# Editing a minibinder against embryonal stem cell-specific gene 1 protein

How can one small protein cover a greasy surface while also satisfying the charges around it? This site on eutherian embryonal stem cell-specific gene 1 protein offers a helix bearing methionines and leucines, bordered by glutamates, with arginines and glutamines toward one end. A minibinder meets it with two helices.

Target sequence: MGTLLKRKDIPPWVRVPEDLKDPEVFLVQTRLLEAMFGPDGSRIPYIEQVSKAMLELKVLESSDFTEVVVYGNYLYKLRTKWMLQSMAERHRLRQERGMLKLEEAMNALELGPSMK

Starting binder: PMSPRLRLLIVLWRAFRALVSDKYADLRAEGISEESPEYRAFERYVERTKKRFEVKMRQLEAEDAQ

In silico complex, binder last:
Amino acid sequence: MGTLLKRKDIPPWVRVPEDLKDPEVFLVQTRLLEAMFGPDGSRIPYIEQVSKAMLELKVLESSDFTEVVVYGNYLYKLRTKWMLQSMAERHRLRQERGMLKLEEAMNALELGPSMK
Amino acid sequence: PMSPRLRLLIVLWRAFRALVSDKYADLRAEGISEESPEYRAFERYVERTKKRFEVKMRQLEAEDAQ
């Protein structure tokens, strides 16, 4: 499905027309955004309030990606982009740790109890 | 009844499949081509690890059938 939450009004922290210019546009995995924003995007208004940004999300139907469009003043747009990119980096670190733990367990099973 | 080691192997197999699915999703999200060395190296890792699971599964099943 496409975006589950439609924008009904501009948030109060988007104060001037210039805040709607030159949005940050980038891709993020849809599954990461669902984890962050909750089912059906229910946490989007909360994230917008904390980040002082306005978000538009467009799920790309033929891929695992969502296009994220961030509006707001220069500092808030960049902070929001950095926050979402940091989420992806933390995910990669957890994934790497999981792969290492799996490898350790497989090695232990392959050596078996008779190694000692 | 299934031995503790075989039960652990099945749990690890499920975890492996989840990690593989996540990693392929990450590669696609980052625009890493299916023809890239990174993607191909991961495919080889997946195939090698699947064979490790297959070998160990057969060994443990044979032990349980004693």

The structures here are computed rather than measured, so every effect on binding is a prediction too. Each step edits the template, meaning the best binder so far, and is judged against it.

## Step 1: p.Asp26His and p.Arg52Lys

Problem: Binder Asp26, on helix 1, salt-bridges target Arg31 and hydrogen-bonds to His91 and Gln95. Binder Arg52, on helix 2, pairs with target Glu103 and Glu110 and also contacts Met106 and Asn107. How do histidine and lysine compare?

Solution: The result is a predicted loss, and the template stays. The variant has no reliable placement, but histidine gives up a negative charge and lysine has fewer hydrogen-bond donors, so either could contribute.

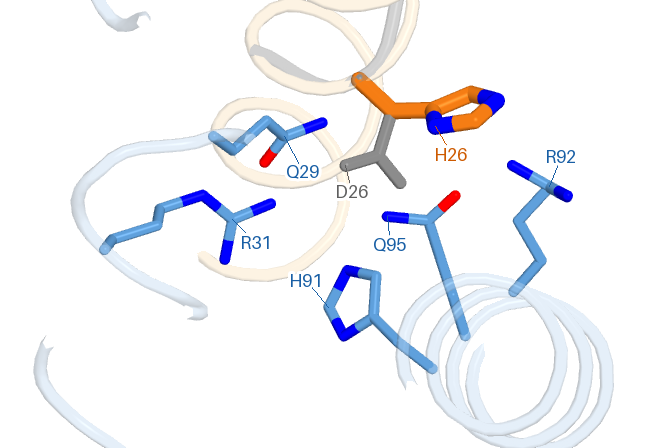
p.Asp26His laid onto the template's pose near target Arg31, His91 and Gln95, with the old side chain gray, the new one orange and target residues blue. Throughout, dashed lines are the polar contacts of just the one model drawn; the text goes by what most predictions agree on, which may be fewer bonds.

## Step 2: p.Asp26Thr and p.Ala29Phe

Problem: Binder Asp26 pairs with target Arg31, and Ala29, a turn along the binder helix, rests against target Gln29. What follows from threonine and phenylalanine here?

Solution: A predicted loss follows. How this variant sits is uncertain, though a missing charge or a crowding ring could be responsible.

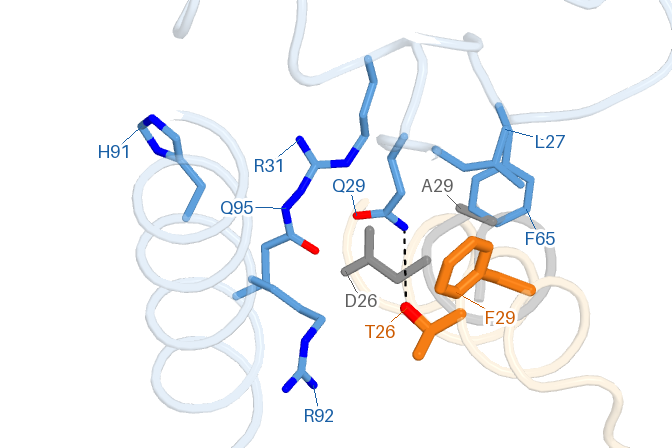
p.Asp26Thr and p.Ala29Phe with target Gln29, Arg31, Phe65 and Arg92.

## Step 3: p.Asp22Ser and p.Arg52Met

Problem: Binder Asp22, on helix 1, salt-bridges target Arg31, while binder Arg52 links target Glu103 and Glu110. What happens when both become neutral?

Solution: The pair brings a predicted loss and no dependable binding geometry. Neither replacement can form a salt bridge, which may be the cost.

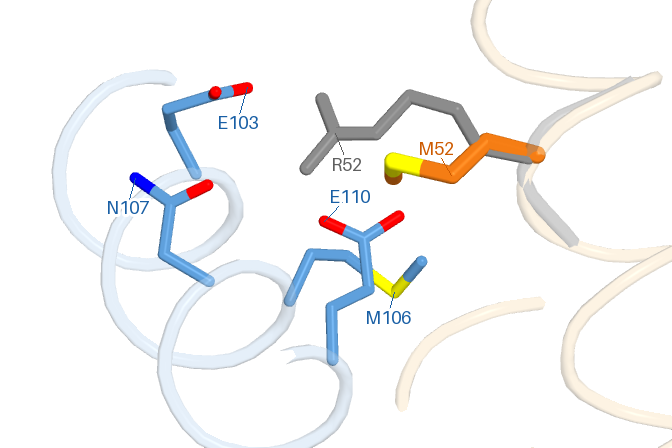
p.Arg52Met overlaid on the template's pose beside target Glu103, Met106, Asn107 and Glu110.

## Step 4: p.Leu12Lys, p.Lys23Ser and p.Ala25Trp

Problem: Along binder helix 1, Leu12, Lys23 and Ala25 touch target Ala105, Gln95 and Arg31, respectively. How does this combination fare?

Solution: It registers a predicted loss, with its contacts unresolved. Placing lysine's charge against a nonpolar patch is one plausible cause, inseparable from the other edits.

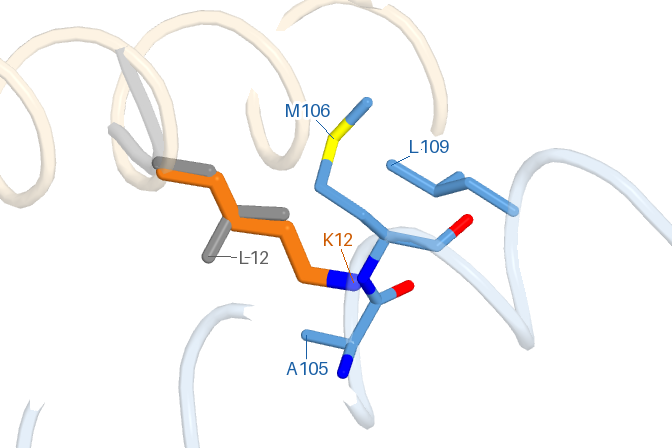
p.Leu12Lys laid onto the template's pose near target Ala105, Met106 and Leu109.

## Step 5: p.Leu12Lys, p.Phe16Trp and p.Asp22Ser

Problem: Binder Leu12 and Phe16 lie against target Ala105 and Leu102, and binder Asp22 pairs with target Arg31. What do these helix 1 edits yield?

Solution: They yield a predicted loss. The modelled arrangement is too uncertain to distinguish the effects of added charge, a larger ring and a removed acid.

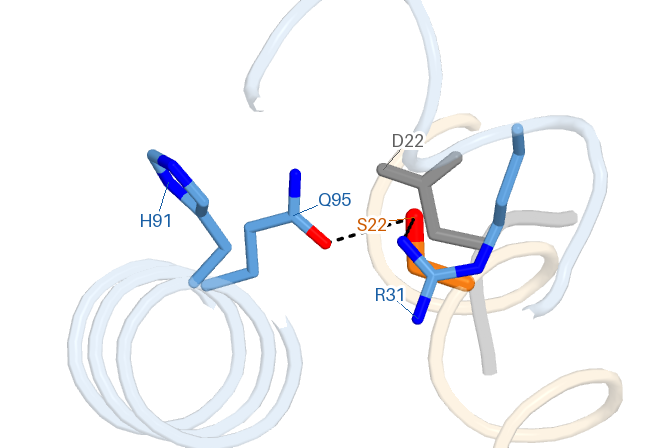
p.Asp22Ser with target Arg31, His91 and Gln95.

## Step 6: p.Leu8Tyr, p.Ala15Gln and p.Glu30Asp

Problem: On helix 1, binder Leu8 contacts target Leu109, Ala15 grazes target Leu102, and Glu30 salt-bridges target Arg92. What comes of two larger side chains and a shorter acid?

Solution: A large predicted gain makes this the new template. The edited positions keep their partners. Elsewhere, binder Leu19 and Asp22 now nestle against target Gln95, and Asp26 against target Arg92, while binder Arg5 leaves target Leu109 and Asp26 loses its hydrogen bond to target His91. The helix may have settled differently, though no single edit can be credited.

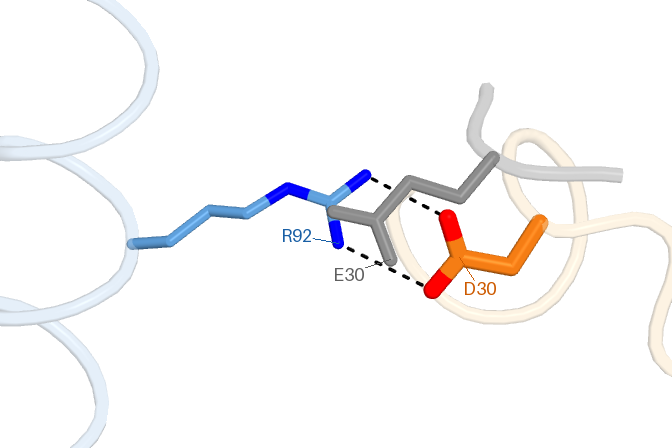
p.Glu30Asp beside target Arg92.

## Step 7: p.Asp22Glu and p.Asp26Gly

Problem: Both binder aspartates engage target Arg31 and Gln95, and Asp26 also reaches target Gln29 and Arg92. What if one side chain lengthens and the other disappears?

Solution: The predicted loss is large. Both positions retain only glancing contacts, and binder Asp30 loses its salt bridge to target Arg92. The polar network appears to loosen, and glycine may also destabilize the helix.

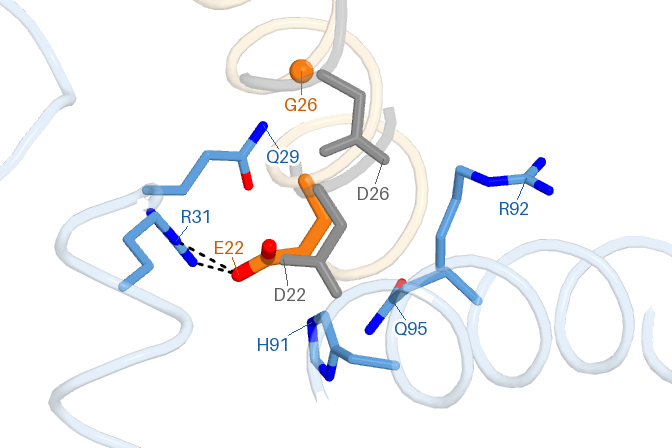
p.Asp22Glu and p.Asp26Gly with target Gln29, Arg31, Arg92 and Gln95.

## Step 8: p.Gln15Ala, p.Glu34Pro and p.Lys56Leu

Problem: Binder Gln15 brushes target Leu102, and Glu34, in a binder loop, has no lasting contact. On helix 2, Lys56 leans on target Leu109 and hydrogen-bonds to its backbone. Which way do these edits move the prediction?

Solution: They produce a predicted loss. Binder Leu56 lies against target Leu109 and Glu110, while Ala15 and Pro34 hold no steady contact. The missing hydrogen bond may matter, as may the stiffer loop or the removed glutamine.

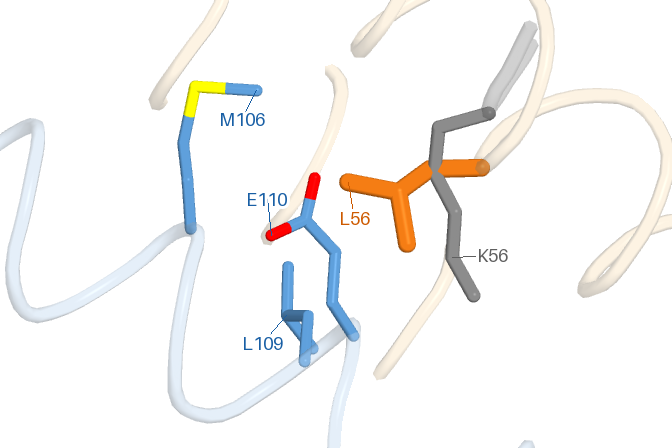
p.Lys56Leu with target Met106, Leu109 and Glu110.

## Step 9: p.Asp26Gly and p.Lys56Ala

Problem: Binder Asp26 makes polar contacts with target Gln29, Arg31 and Gln95, and binder Lys56 with the backbone of target Leu109. What does trimming both do?

Solution: Trimming causes a large predicted loss. No convincing placement emerges, perhaps because polar anchors vanish at both ends of the interface.

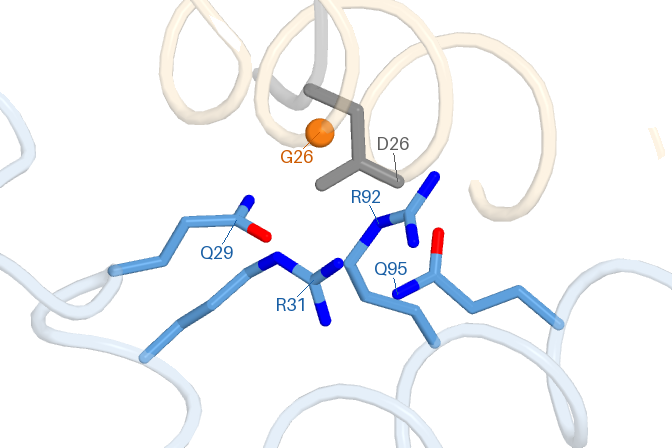
p.Asp26Gly with target Gln29, Arg31, Arg92 and Gln95.

## Step 10: p.Leu12Ala and p.Phe53Met

Problem: Binder Leu12 covers target Ala105, and Phe53, on binder helix 2, meets target Met106. How do other nonpolar residues serve?

Solution: This variant suffers a large predicted loss and cannot be positioned reliably. Alanine is smaller and methionine more flexible than what they replace, so the hydrophobic surfaces probably fit less snugly.

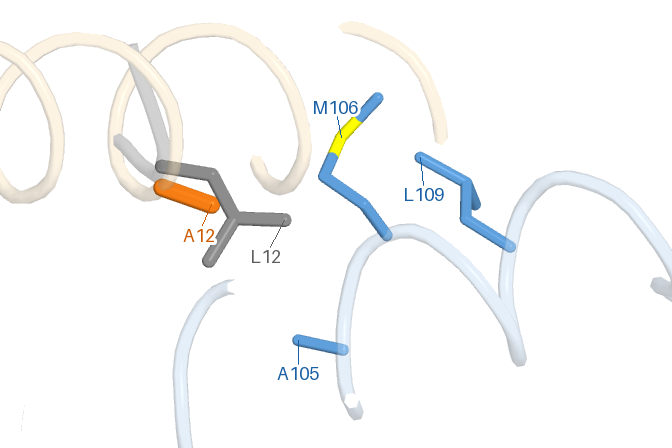
p.Leu12Ala overlaid on the template's pose near target Ala105, Met106 and Leu109.

## Step 11: p.Leu12Phe, p.Ala25Glu and p.Asp30Leu

Problem: Binder Leu12 and Ala25 touch target Ala105 and Arg31, and binder Asp30 pairs with target Arg92. What results from adding a ring and relocating an acid?

Solution: A large predicted loss results, with no trustworthy geometry. The ring may fit poorly, and leucine cannot salt-bridge, but the individual effects remain unknown.

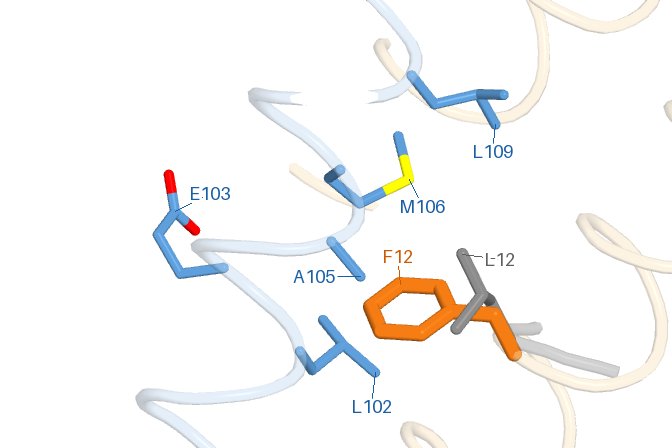
p.Leu12Phe laid onto the template's pose near target Leu102, Ala105 and Met106.

## Step 12: p.Asp22Asn and p.Ala25Glu

Problem: Binder Asp22 contacts target Gln95 and salt-bridges target Arg31, which binder Ala25 also touches. What happens with an amide at 22 and an acid at 25?

Solution: The pair earns a predicted gain and enters the template. Binder Asn22 still lies against target Arg31 and Gln95, and Glu25 against target Arg31. Binder Lys23 gains a salt bridge to target Glu96 and Tyr45 a hydrogen bond to target Glu103, although Asp26 loses its bond to target Gln95.

Asparagine may preserve aspartate's fit while contacts improve elsewhere. Glu25 also appeared in step 11, a reminder that a group's outcome need not describe each member.

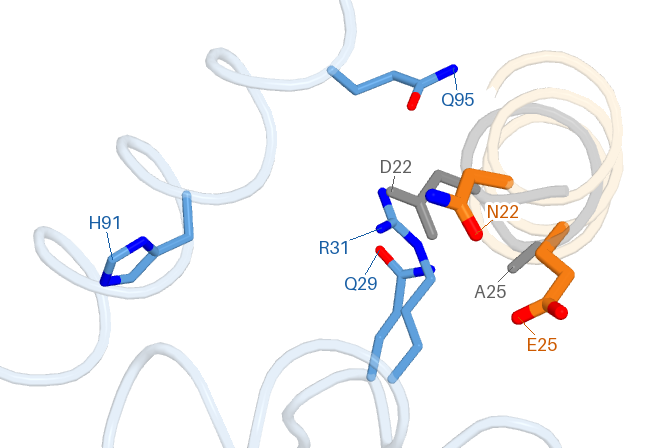
p.Asp22Asn and p.Ala25Glu with target Gln29, Arg31 and Gln95.

## Step 13: p.Met2Pro and p.Asp26Gln

Problem: Binder Met2, in a loop, has no steady target partner. Binder Asp26 now salt-bridges target Arg31 and Arg92 and hydrogen-bonds to Gln29. How do proline and glutamine fare?

Solution: Together they incur a large predicted loss. Binder Gln26 keeps only packing against target Arg92, and Pro2 stays unengaged. Binder Asn22 and Glu25 gain polar bonds to target Arg31, apparently too little to replace the aspartate's, though proline's effect is not isolated.

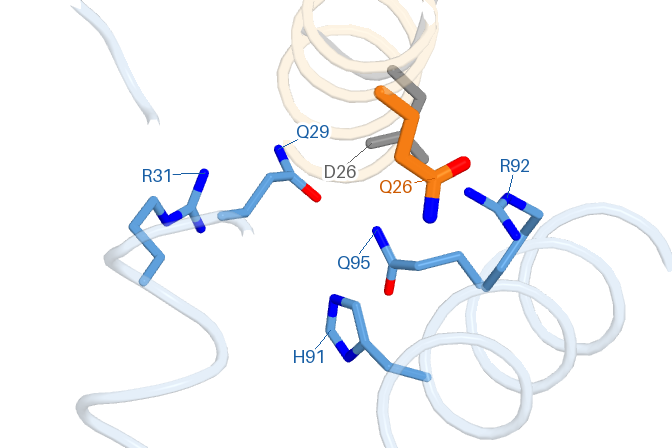
p.Asp26Gln with target Gln29, Arg31 and Arg92.

## Step 14: p.Ala18Val and p.Thr49Met

Problem: Neither binder Ala18, on helix 1, nor Thr49, on helix 2, consistently touches the target. What do larger, greasier residues do here?

Solution: They deliver a predicted gain, and both are carried forward. Val18 remains out of steady contact, while Met49 skims target Leu102 and Met106. Binder Phe16 now reaches target Met99, Phe53 reaches target Leu102, and Glu25 salt-bridges target Arg31. The benefit may be indirect, with added bulk supporting neighboring side chains.

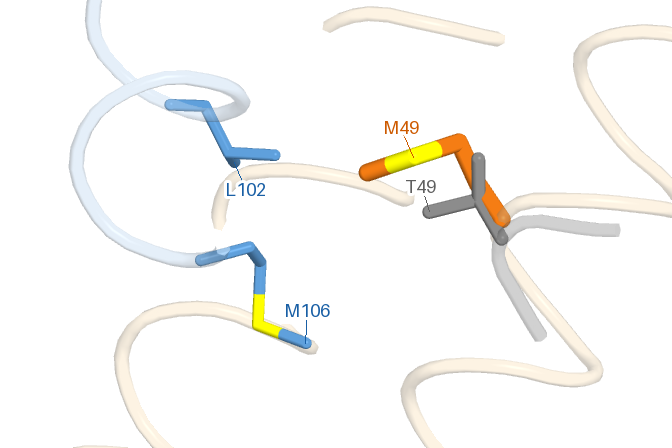
p.Thr49Met beside target Leu102 and Met106.

## Step 15: p.Val20Leu and p.Leu60Gln

Problem: Binder Val20, on helix 1, grazes target Met99, and Leu60, on binder helix 2, makes no lasting target contact. What is the effect of editing them?

Solution: The effect is a predicted loss. Neither new residue engages the target steadily. Binder Leu9 and Phe16 let go of target Met106 and Met99, while binder Tyr8 and Leu12 gain packing. These mixed changes offer no clear explanation.

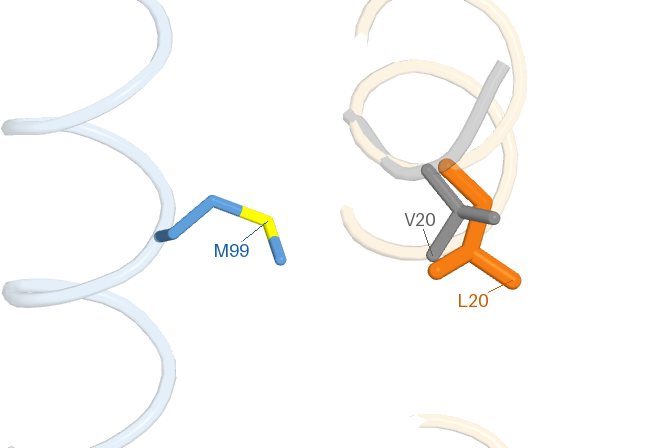
p.Val20Leu beside target Met99.

## Step 16: p.Gln15Glu and p.Asp26Glu

Problem: Binder Gln15 brushes target Leu102, while Asp26 bonds to target Gln29, Arg31 and Arg92. How does glutamate suit each position?

Solution: The outcome is a large predicted loss. Binder Glu26 keeps its salt bridges but loses the hydrogen bond to target Gln29, as does binder Glu25, and binder Lys23 parts from target Glu96. The longer acid may distort the network, or binder Glu15, still skimming target Leu102, may place a charge unfavorably.

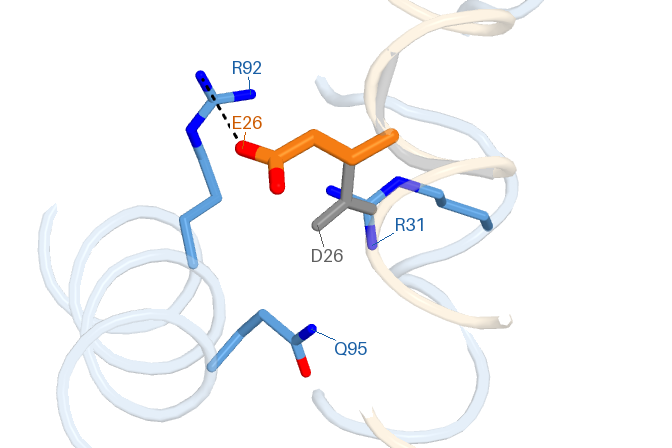
p.Asp26Glu near target Arg31, Arg92 and Gln95, with the old binder laid onto the new pose.

## Step 17: p.Gln15Leu and p.Glu25Ala

Problem: Binder Gln15 just reaches target Leu102. Binder Glu25 bonds to target Gln29 and Arg31 but sits near the like charge of target Asp64. What if both become nonpolar?

Solution: On balance, there is a predicted loss. Binder Leu15 settles against target Leu102, while Ala25 only grazes its neighbors. The glutamate's bonds may be worth more than the added packing and relieved repulsion.

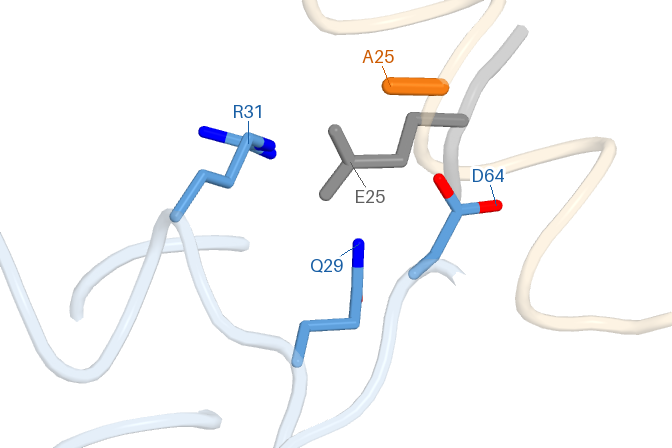
p.Glu25Ala with target Gln29, Arg31 and Asp64.

## Step 18: p.Leu9Lys, p.Leu12Phe and p.Gln15Met

Problem: On helix 1, binder Leu9 covers target Met106 and Leu109, Leu12 meets target Ala105, and Gln15 skims target Leu102. How does this reshaped face perform?

Solution: It shows a large predicted loss. Binder Phe12 and Met15 contact target Met106 and Leu102, but Lys9 finds no steady partner, and binder Phe16 and Phe53 each shed packing. Charge at 9 or bulk at 12 probably disturbs the hydrophobic fit.

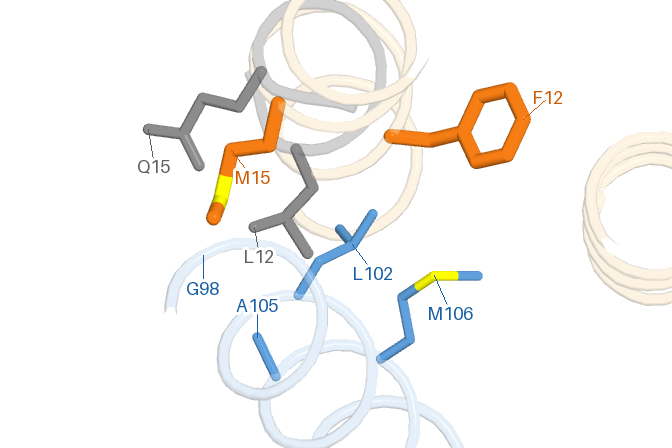
p.Leu12Phe and p.Gln15Met with target Leu102, Ala105 and Met106.

## What this target wants from a binder

The best design is the template from step 14, a large predicted gain over the start. It carries p.Leu8Tyr, p.Ala15Gln, p.Ala18Val, p.Asp22Asn, p.Ala25Glu, p.Glu30Asp and p.Thr49Met, and its interface is modelled with confidence.

Final binder: PMSPRLRYLIVLWRQFRVLVSNKYEDLRADGISEESPEYRAFERYVERMKKRFEVKMRQLEAEDAQ

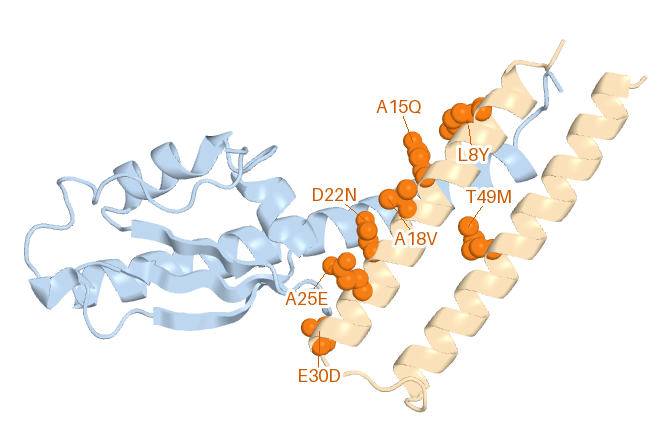
The final complex, with the target pale blue, the binder pale orange and side chains that differ from the start as orange spheres.

The predictions favor a nonpolar face, formed by binder Leu9, Leu12, Phe16, Leu19, Phe42 and Phe53, over the target helix from Gly98 to Leu109. Along its edge, they favor cations and hydrogen-bond donors: binder Lys23 for target Glu96, Tyr45 for target Glu103, Arg52 for target Glu103 and Glu110, and Lys56 for the backbone of target Leu109.

At the polar end, they favor binder acids at 25, 26 and 30 facing target Arg31 and Arg92, with compact Asn22 alongside and binder Arg28 pairing with target Asp64. Length seems to matter as well as charge at 26, where aspartate is preferred.

The predictions argue against replacing binder Asp26, Leu12, Arg52 or Lys56, or putting lysine into the nonpolar face. Every such variant gave a predicted loss, although each also carried other edits, so the case is strongest for Asp26 and Leu12, where several different replacements agree.